Client: My target is a TfoX N-terminal domain-containing protein, or possibly one domain of it: MTTDAPTPRDALAGRVLELMAPWQNVRELRMFGGQSFMVDERLAVAVRRNGDLLVHTDPAAYNELIRRGGEPANMGSDRPMGTRWLTVPFHRLQDEEELAYWIKVGVDSRNV

The starting design is an 80-residue minibinder: MTKLVERLIKYLEKKGELQYAYIIVIFYQAMSYAGPEYVDDLKKIKNSAKKKKLDPKIIKMLKQLIPEFKQIVKEERAKQ

Computed backbone of the complex, before any changes:
Amino acid sequence: MTTDAPTPRDALAGRVLELMAPWQNVRELRMFGGQSFMVDERLAVAVRRNGDLLVHTDPAAYNELIRRGGEPANMGSDRPMGTRWLTVPFHRLQDEEELAYWIKVGVDSRNV
Amino acid sequence: MTKLVERLIKYLEKKGELQYAYIIVIFYQAMSYAGPEYVDDLKKIKNSAKKKKLDPKIIKMLKQLIPEFKQIVKEERAKQ
């Protein structure tokens, strides 16, 4: 029993779900090795297989969010997905306040 | 493959199919960690779109995506 630790993805997904308690109509979708979290059927954040977090963003805030520690979300190794998406690497998400910050970014921008 | 995914996302958004567009965004982001199980997920999306009777052009692009993705998985495994 002590050897059944969750994978980095599963551990992060559990933390995301707990931190999303303030919002109503949260729905999870498990696909493509990750777990996505929608609010009112709008994608807010997705936990990827490697434990990184994909976050929906308002394009007007994108550059500030990159300076805050977000990284461009890439298609494959070298094709940016534009300014509505960013990735937060797993090593930045250890602190619960930091994770909560990025979740709120995704939720607040979901309609933009 | 990238152009097909971009066209599919844009067309899904145009047709108001935002949930499918988000799913394809997630797929596209996930390609760096692609494994054979992603083929099953793509087939589920295609079958869901057929069941909901989405625009035939969407169904056609989803069908095209599967073999192109299988080729990407093959190439990524060769890189280790």
């Amino acid at each position: 029993m002590t050897t059944d630790a969750p994978t980095p993805r599963d551990a992060l997904a559990g933390r995301v779900l707990e931190l999303m308690a303030p919002w109503q109509n949260v729905r999870e979708l498990r696909m493509f090795g990750g777990q996505s979290f929608m609010v009112d059927e709008r994608l807010a954040v997705a936990v990827r297989r490697n434990g990184d977090l994909l976050v929906h963003t308002d394009p007007a805030a994108y550059n500030e969010l990159i300076r805050r520690g977000g990284e461009p979300a890439n298609m494959g190794s070298d094709r940016p997905m534009g300014t509505r998406w960013l990735t937060v690497p797993f090593h930045r998400l250890q602190d619960e306040e930091e994770l909560a910050y990025w979740i709120k970014v995704g939720v607040d921008s979901r309609n933009v | 493959m990238t152009k097909l995914v971009e066209r599919l996302i844009k067309y899904l958004e145009k047709k108001g199919e935002l949930q499918y567009a988000y799913i394809i965004v997630i797929f596209y982001q996930a390609m760096s960690y692609a494994g054979p199980e992603y083929v099953d997920d793509l087939k589920k999306i295609k079958n869901s779109a057929k069941k909901k009777k989405l625009d035939p052009k969407i169904i056609k692009m989803l069908k095209q995506l599967i073999p192109e993705f299988k080729q990407i998985v093959k190439e990524e495994r060769a890189k280790q």

How does it sit on the target?

Consultant: The structures and binding effects here are predictions, not experimental findings. Binder helix 2 lies across the target's strands and neighboring loops. Its Y22 rests against target R42, L43 and W85, its I26 and F27 meet target F32, and its Q29 and Y33 reach target R48 and R49, respectively. From helix 3, binder Y38, D41, L42 and I45 gather around target M31 and F32. Helix 1 touches target R79 through T2.

Client: What happens with I26F in helix 2, plus D41A and I45V in helix 3?

Consultant: Predicted affinity decreases, so the starting design stays. Originally, these binder residues cover target M31, F32 and L43, and D41 hydrogen-bonds to the F32 backbone. The mutant cannot be placed reliably on the target. Alanine cannot supply that side-chain bond and phenylalanine may crowd the site, but neither effect is isolated.

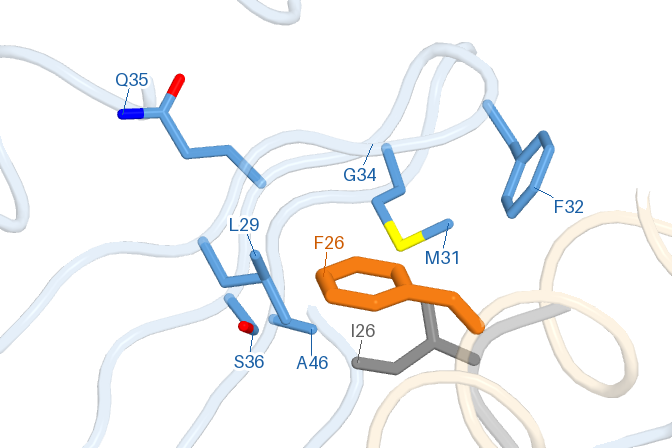
Binder I26F near target M31, F32 and S36, with the old side chain gray, the new one orange and target residues blue. Throughout, dashed lines are the polar contacts of just the one model drawn; the text counts only contacts that most of the models share.

Client: And G35D, in the loop between helices 2 and 3?

Consultant: Predicted affinity increases greatly, making this the best design so far. Glycine has no stable contact, whereas aspartate forms a salt bridge with target R49. Pairing with that positive side chain appears to outweigh losses elsewhere, including hydrogen bonds to target R27 and T87.

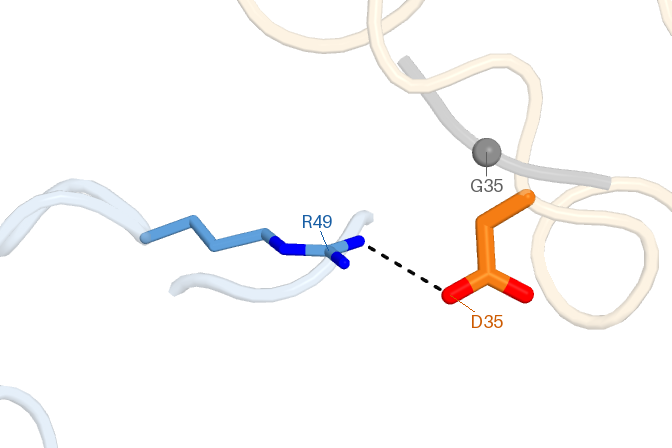
Binder G35D beside target R49.

Client: With D35 in place, what does F27M do in helix 2?

Consultant: It is predicted to be very damaging, and F27 stays. Methionine still touches target F32, but binder L42 no longer does. The rigid aromatic ring probably organizes the packing around F32 in a way a flexible chain cannot.

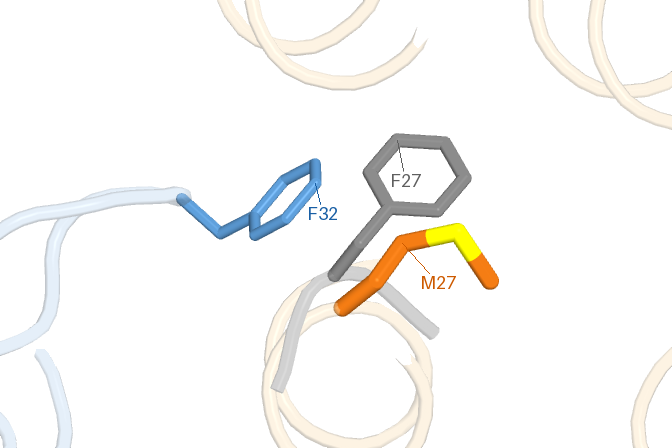
Binder F27M next to target F32.

Client: How about I45W in helix 3?

Consultant: This is predicted to impair binding and is not kept. Isoleucine rests against target M31, while tryptophan finds no lasting partner. The binder shifts, gaining contacts with target P80 and M81 but losing the salt bridge to target R49. The large ring may simply not fit.

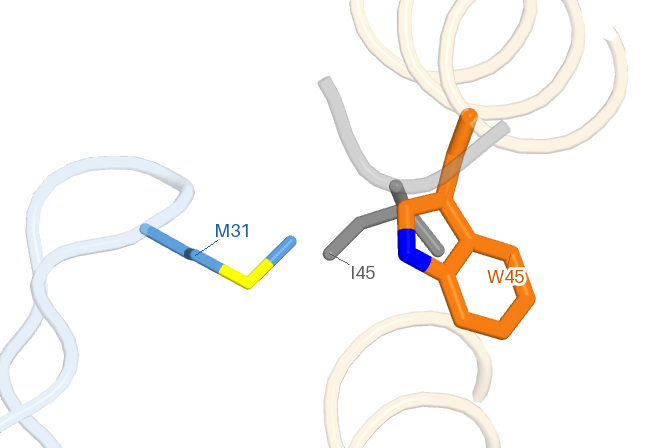
Binder I45W with target M31.

Client: What about L18V and Y33N in helix 2, with Y38H in helix 3?

Consultant: Predicted affinity is lower, so the G35D design stays. V18 meets target R42, which leucine only grazes, but N33 gives up tyrosine's contact with target R49. H38 still touches target F32, though it exchanges hydrogen bonds to R49 and the F32 backbone for one to the target's G33 backbone. A looser hold on R49 could explain the combined result.

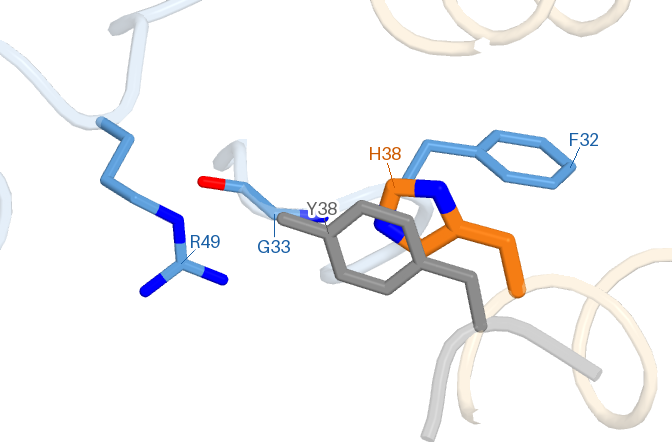
Binder Y38H among target F32, G33 and R49.

Client: Suppose I26R and A30L in helix 2 come with D41N in helix 3?

Consultant: That design is predicted to be very harmful to binding and is set aside. Beforehand, binder I26, A30 and D41 all touch target F32; afterward, the arrangement is too uncertain to describe. Burying a charge and adding bulk beside a hydrophobic patch are plausible causes, though no single mutation can be blamed.

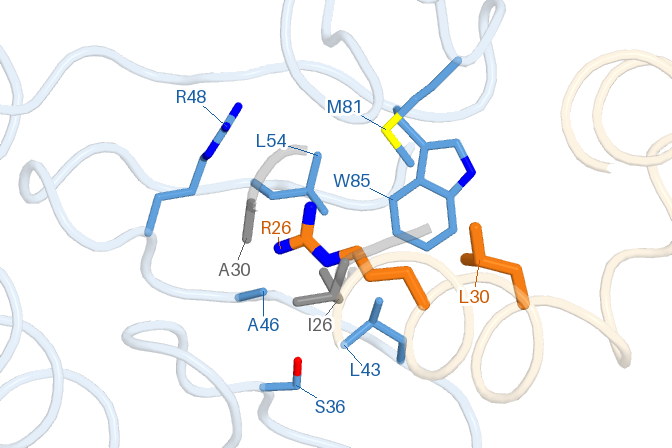
Binder I26R and A30L near target L43, A46, R48 and W85.

Client: What does Y28G do in helix 2?

Consultant: It is predicted to improve binding, and joins G35D in the best design so far. Tyrosine leans on target M75, whereas glycine makes a backbone-to-backbone hydrogen bond with target G76. Helix 1 also gains contacts with target M75 and R79. Glycine usually destabilizes a helix, but removing the ring seems to let this target loop come closer.

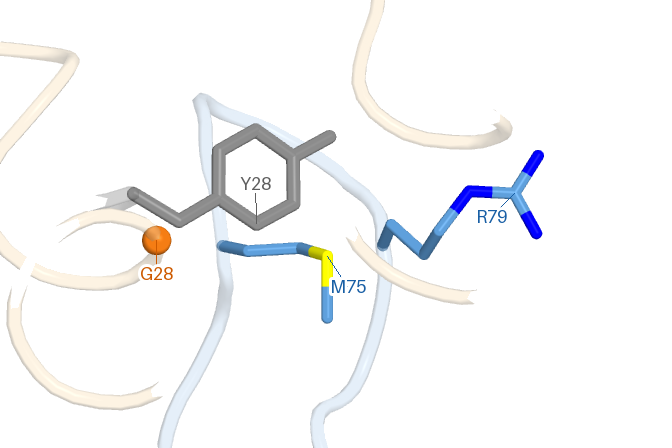
Binder Y28G alongside target M75 and R79.

Client: And Y22D, in the same helix?

Consultant: Predicted affinity is about the same, so Y22 stays. Tyrosine lies against target M38, R42, L43 and W85. Aspartate keeps the L43 contact, hydrogen-bonds to its backbone and forms a salt bridge with R42, while binder Q19 loses its hydrogen bonds. The polar gains appear to roughly balance the losses.

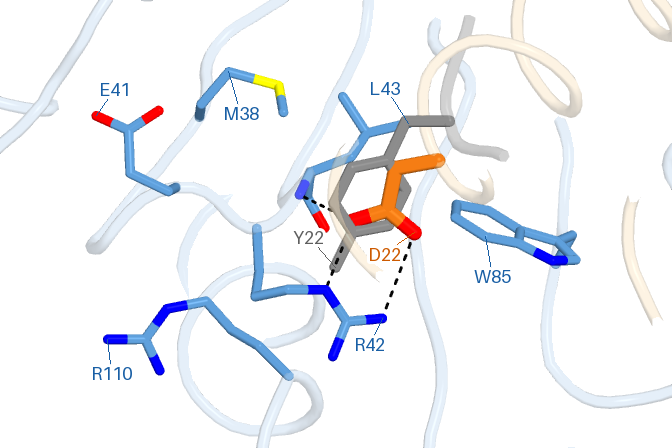
Binder Y22D with target M38, R42, L43 and W85.

Client: What about M31H, in the binder's own helix 2?

Consultant: It is predicted to be harmless, with no real gain, and is not carried forward. The side chain's contact moves from target G76 to M75, and helix 1 loses some contact with that loop. This position does not seem to need methionine.

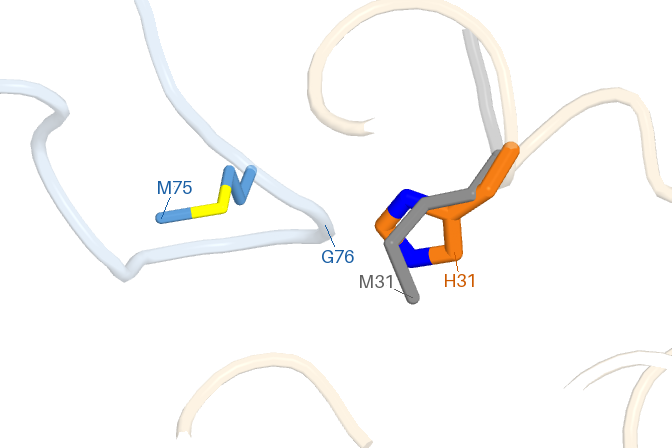
Binder M31H beside target M75 and G76.

Client: How do Q19V and Y22W in helix 2 fare with Y38F in helix 3?

Consultant: Together they lower predicted affinity and are dropped. V19 loses glutamine's hydrogen bonds to target R27 and E41, and W22 touches target E41 instead of W85. F38 stays against target F32 and G33 but, lacking the hydroxyl, no longer bonds to the F32 backbone or target R49. Lost hydrogen bonds may be responsible, although helix 1 also rearranges its contacts.

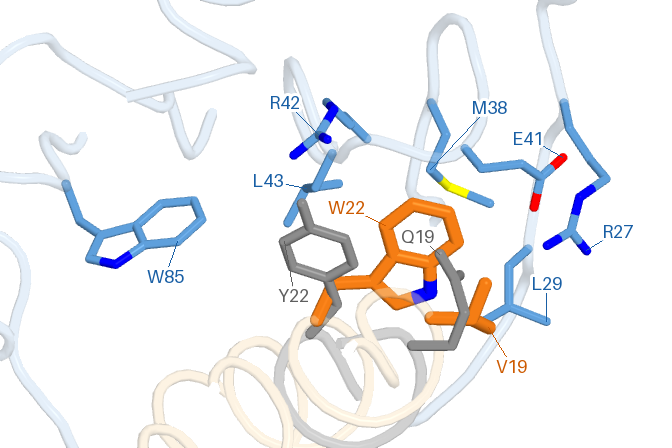
Binder Y22W and Q19V near target R27, M38, E41 and W85.

Client: What does T2E do, at the start of helix 1?

Consultant: Predicted affinity hardly moves, and T2 stays. Glutamate trades threonine's hydrogen bond to target R79 for one to the target's S77 backbone, and also touches target G76. It lies near the negative target D78, however, and repulsion may cancel any benefit.

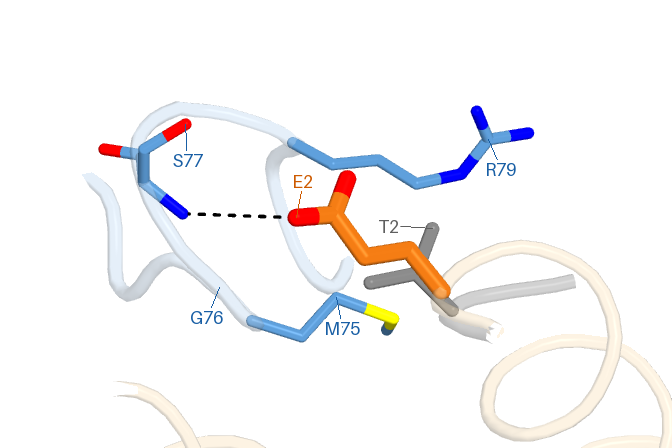
Binder T2E by target M75, G76, S77 and R79.

Client: And A30V and Y33E in helix 2, with I45V in helix 3?

Consultant: The combination is predicted to be damaging and is not kept. E33 replaces tyrosine's contacts at target R49 and N50 with salt bridges to target R48 and R49. V30 only brushes the target, and V45 still meets target M31. Binder Q29 loses its hydrogen bonds to R48, perhaps through competition with E33, but the contacts give no clear cause.

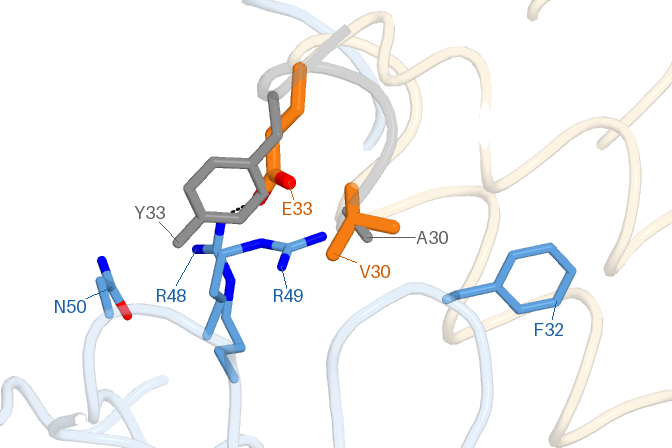
Binder Y33E and A30V with target F32, R48, R49 and N50.

Client: What happens with Q29A in helix 2?

Consultant: It is predicted to be tolerated, without improvement, so Q29 stays. Alanine loses the side-chain contacts with target R48 and L54, yet keeps its backbone hydrogen bond to R48 and still touches target M81. Glutamine's side chain apparently contributes less than its contacts suggest.

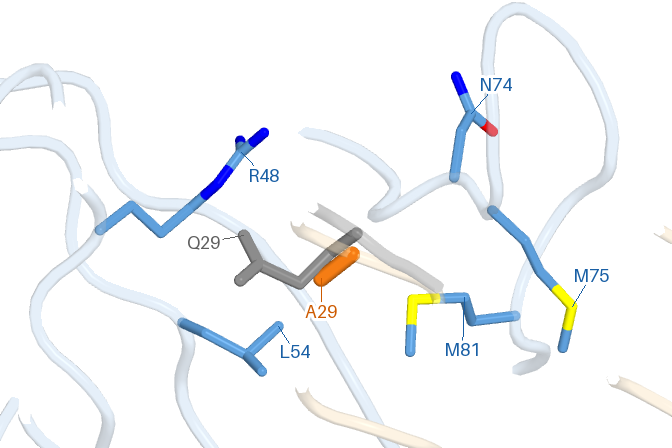
Binder Q29A near target R48, L54 and M81.

Client: How about E6D in helix 1, with Q19I and Y22L in helix 2?

Consultant: Predicted affinity decreases sharply, leaving the best design so far unchanged. D6 loses the salt bridge to target R79, and I19 loses the hydrogen bonds to target R27 and E41. L22 retains target M38 and L43 but no longer reaches R42 or W85. These losses may add up.

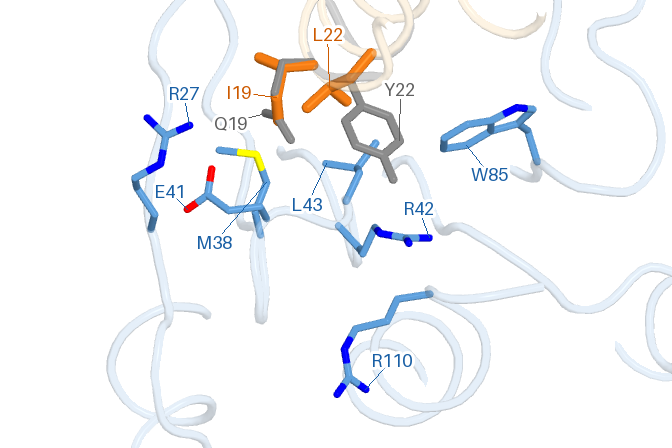
Binder Y22L and Q19I among target R27, M38, E41, R42 and L43.

Client: What about Q19F, Y22D and I26L, all in helix 2?

Consultant: Predicted affinity is higher, and all three enter the best design so far. F19 trades hydrogen bonds for packing against target M38 and E41. D22 again pairs with target R42 and bonds to the target's L43 backbone, while L26 meets target S36 and L43 in place of F32. Since Y22D alone is neutral, the gain presumably involves a better hydrophobic fit at 19 or 26, possibly in cooperation with D22.

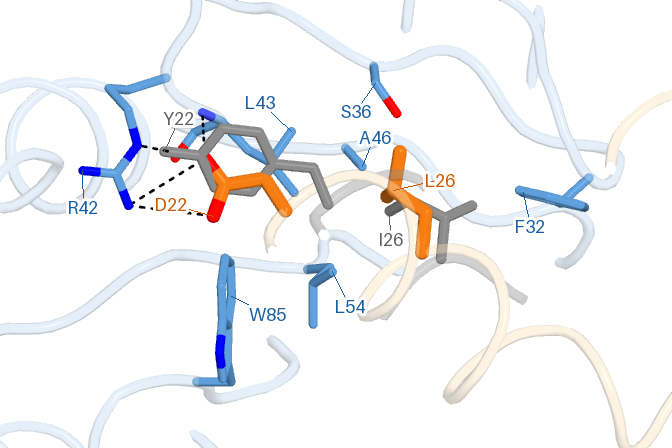
Binder Y22D and I26L near target F32, S36, R42 and L43.

Client: From there, what does F19W do in helix 2?

Consultant: Predicted affinity is essentially unchanged, so F19 stays. Tryptophan covers target M38 and E41 as phenylalanine does, and adds a hydrogen bond to E41. That bond may do little more than replace one with water.

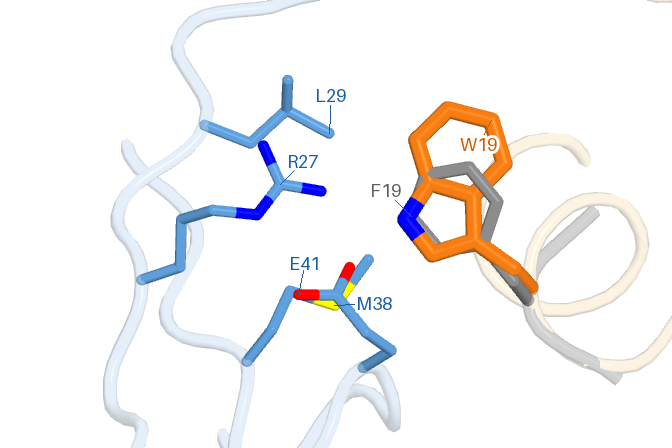
Binder F19W beside target M38 and E41.

Client: And E6D by itself, in helix 1?

Consultant: It is predicted to be harmless but no help, and E6 stays. Either acid forms the salt bridge with target R79 here. This hints that E6D alone does not explain the earlier sharp decrease, though the surrounding design differs.

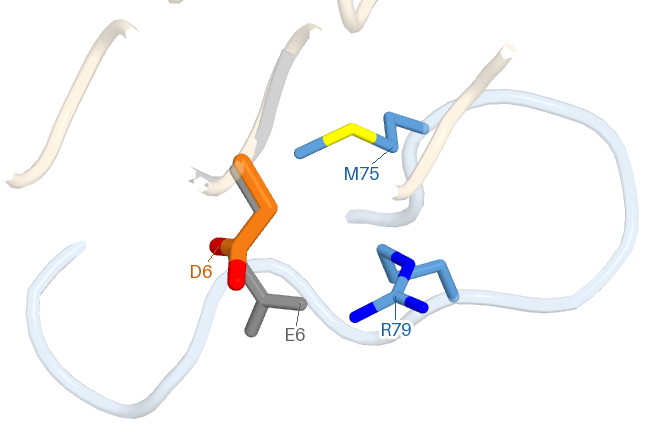
Binder E6D with target M75 and R79.

Client: What does Y33A do in helix 2?

Consultant: Predicted affinity stays about level, and Y33 is retained. Tyrosine lies along target R49 and hydrogen-bonds to the target's N50 backbone, while alanine scarcely reaches R49. Binder D35 and Y38 may hold that arginine well enough without it.

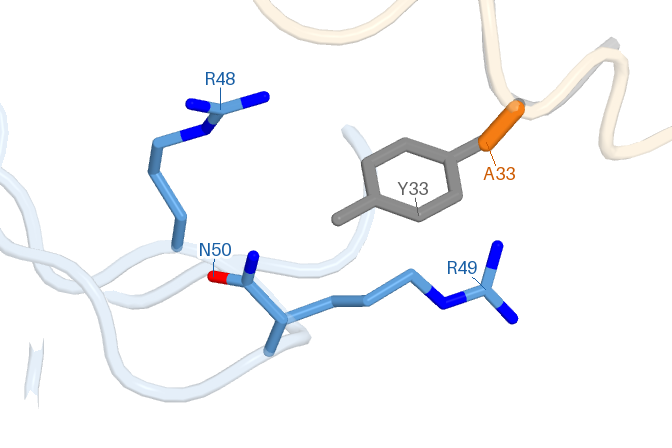
Binder Y33A near target R48, R49 and N50.

Client: Which design is best overall?

Consultant: The one carrying Q19F, Y22D, I26L, Y28G and G35D. Its predicted affinity is far higher than the starting design's, and its interface is modelled with confidence. Its sequence is: MTKLVERLIKYLEKKGELFYADIIVLFGQAMSYADPEYVDDLKKIKNSAKKKKLDPKIIKMLKQLIPEFKQIVKEERAKQ

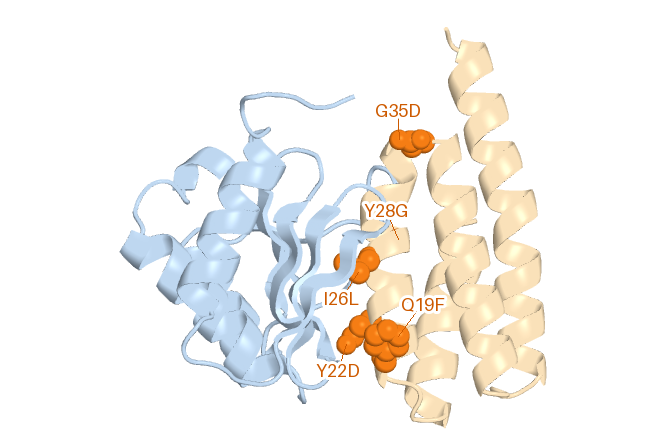
The whole final complex, with the target pale blue, the binder pale orange and side chains that differ from the start as orange spheres.

Client: So what does this target want from a binder?

Consultant: The predictions favor a hydrophobic center bordered by acids that meet the target's arginines. The clearest support, from single mutations, is for aspartate at binder position 35 facing target R49, phenylalanine at 27 against target F32, isoleucine at 45 against target M31, and glycine at 28 beside target G76.

As a group, they also favor an aromatic ring at binder position 19, aspartate at 22 and leucine at 26, along target M38, R42 and L43. Binder Y38 and D41 seem worth keeping for their bonds to the target's F32 backbone, although they change only in combinations. Binder positions 2, 6, 29, 31 and 33 each tolerate the single mutation tried.

The predictions argue against methionine at 27 and tryptophan at 45. Less certainly, they disfavor combinations that put arginine or phenylalanine at 26, or valine or isoleucine at 19. An added salt bridge or hydrogen bond does not always raise predicted affinity, so weigh each against the contacts it displaces.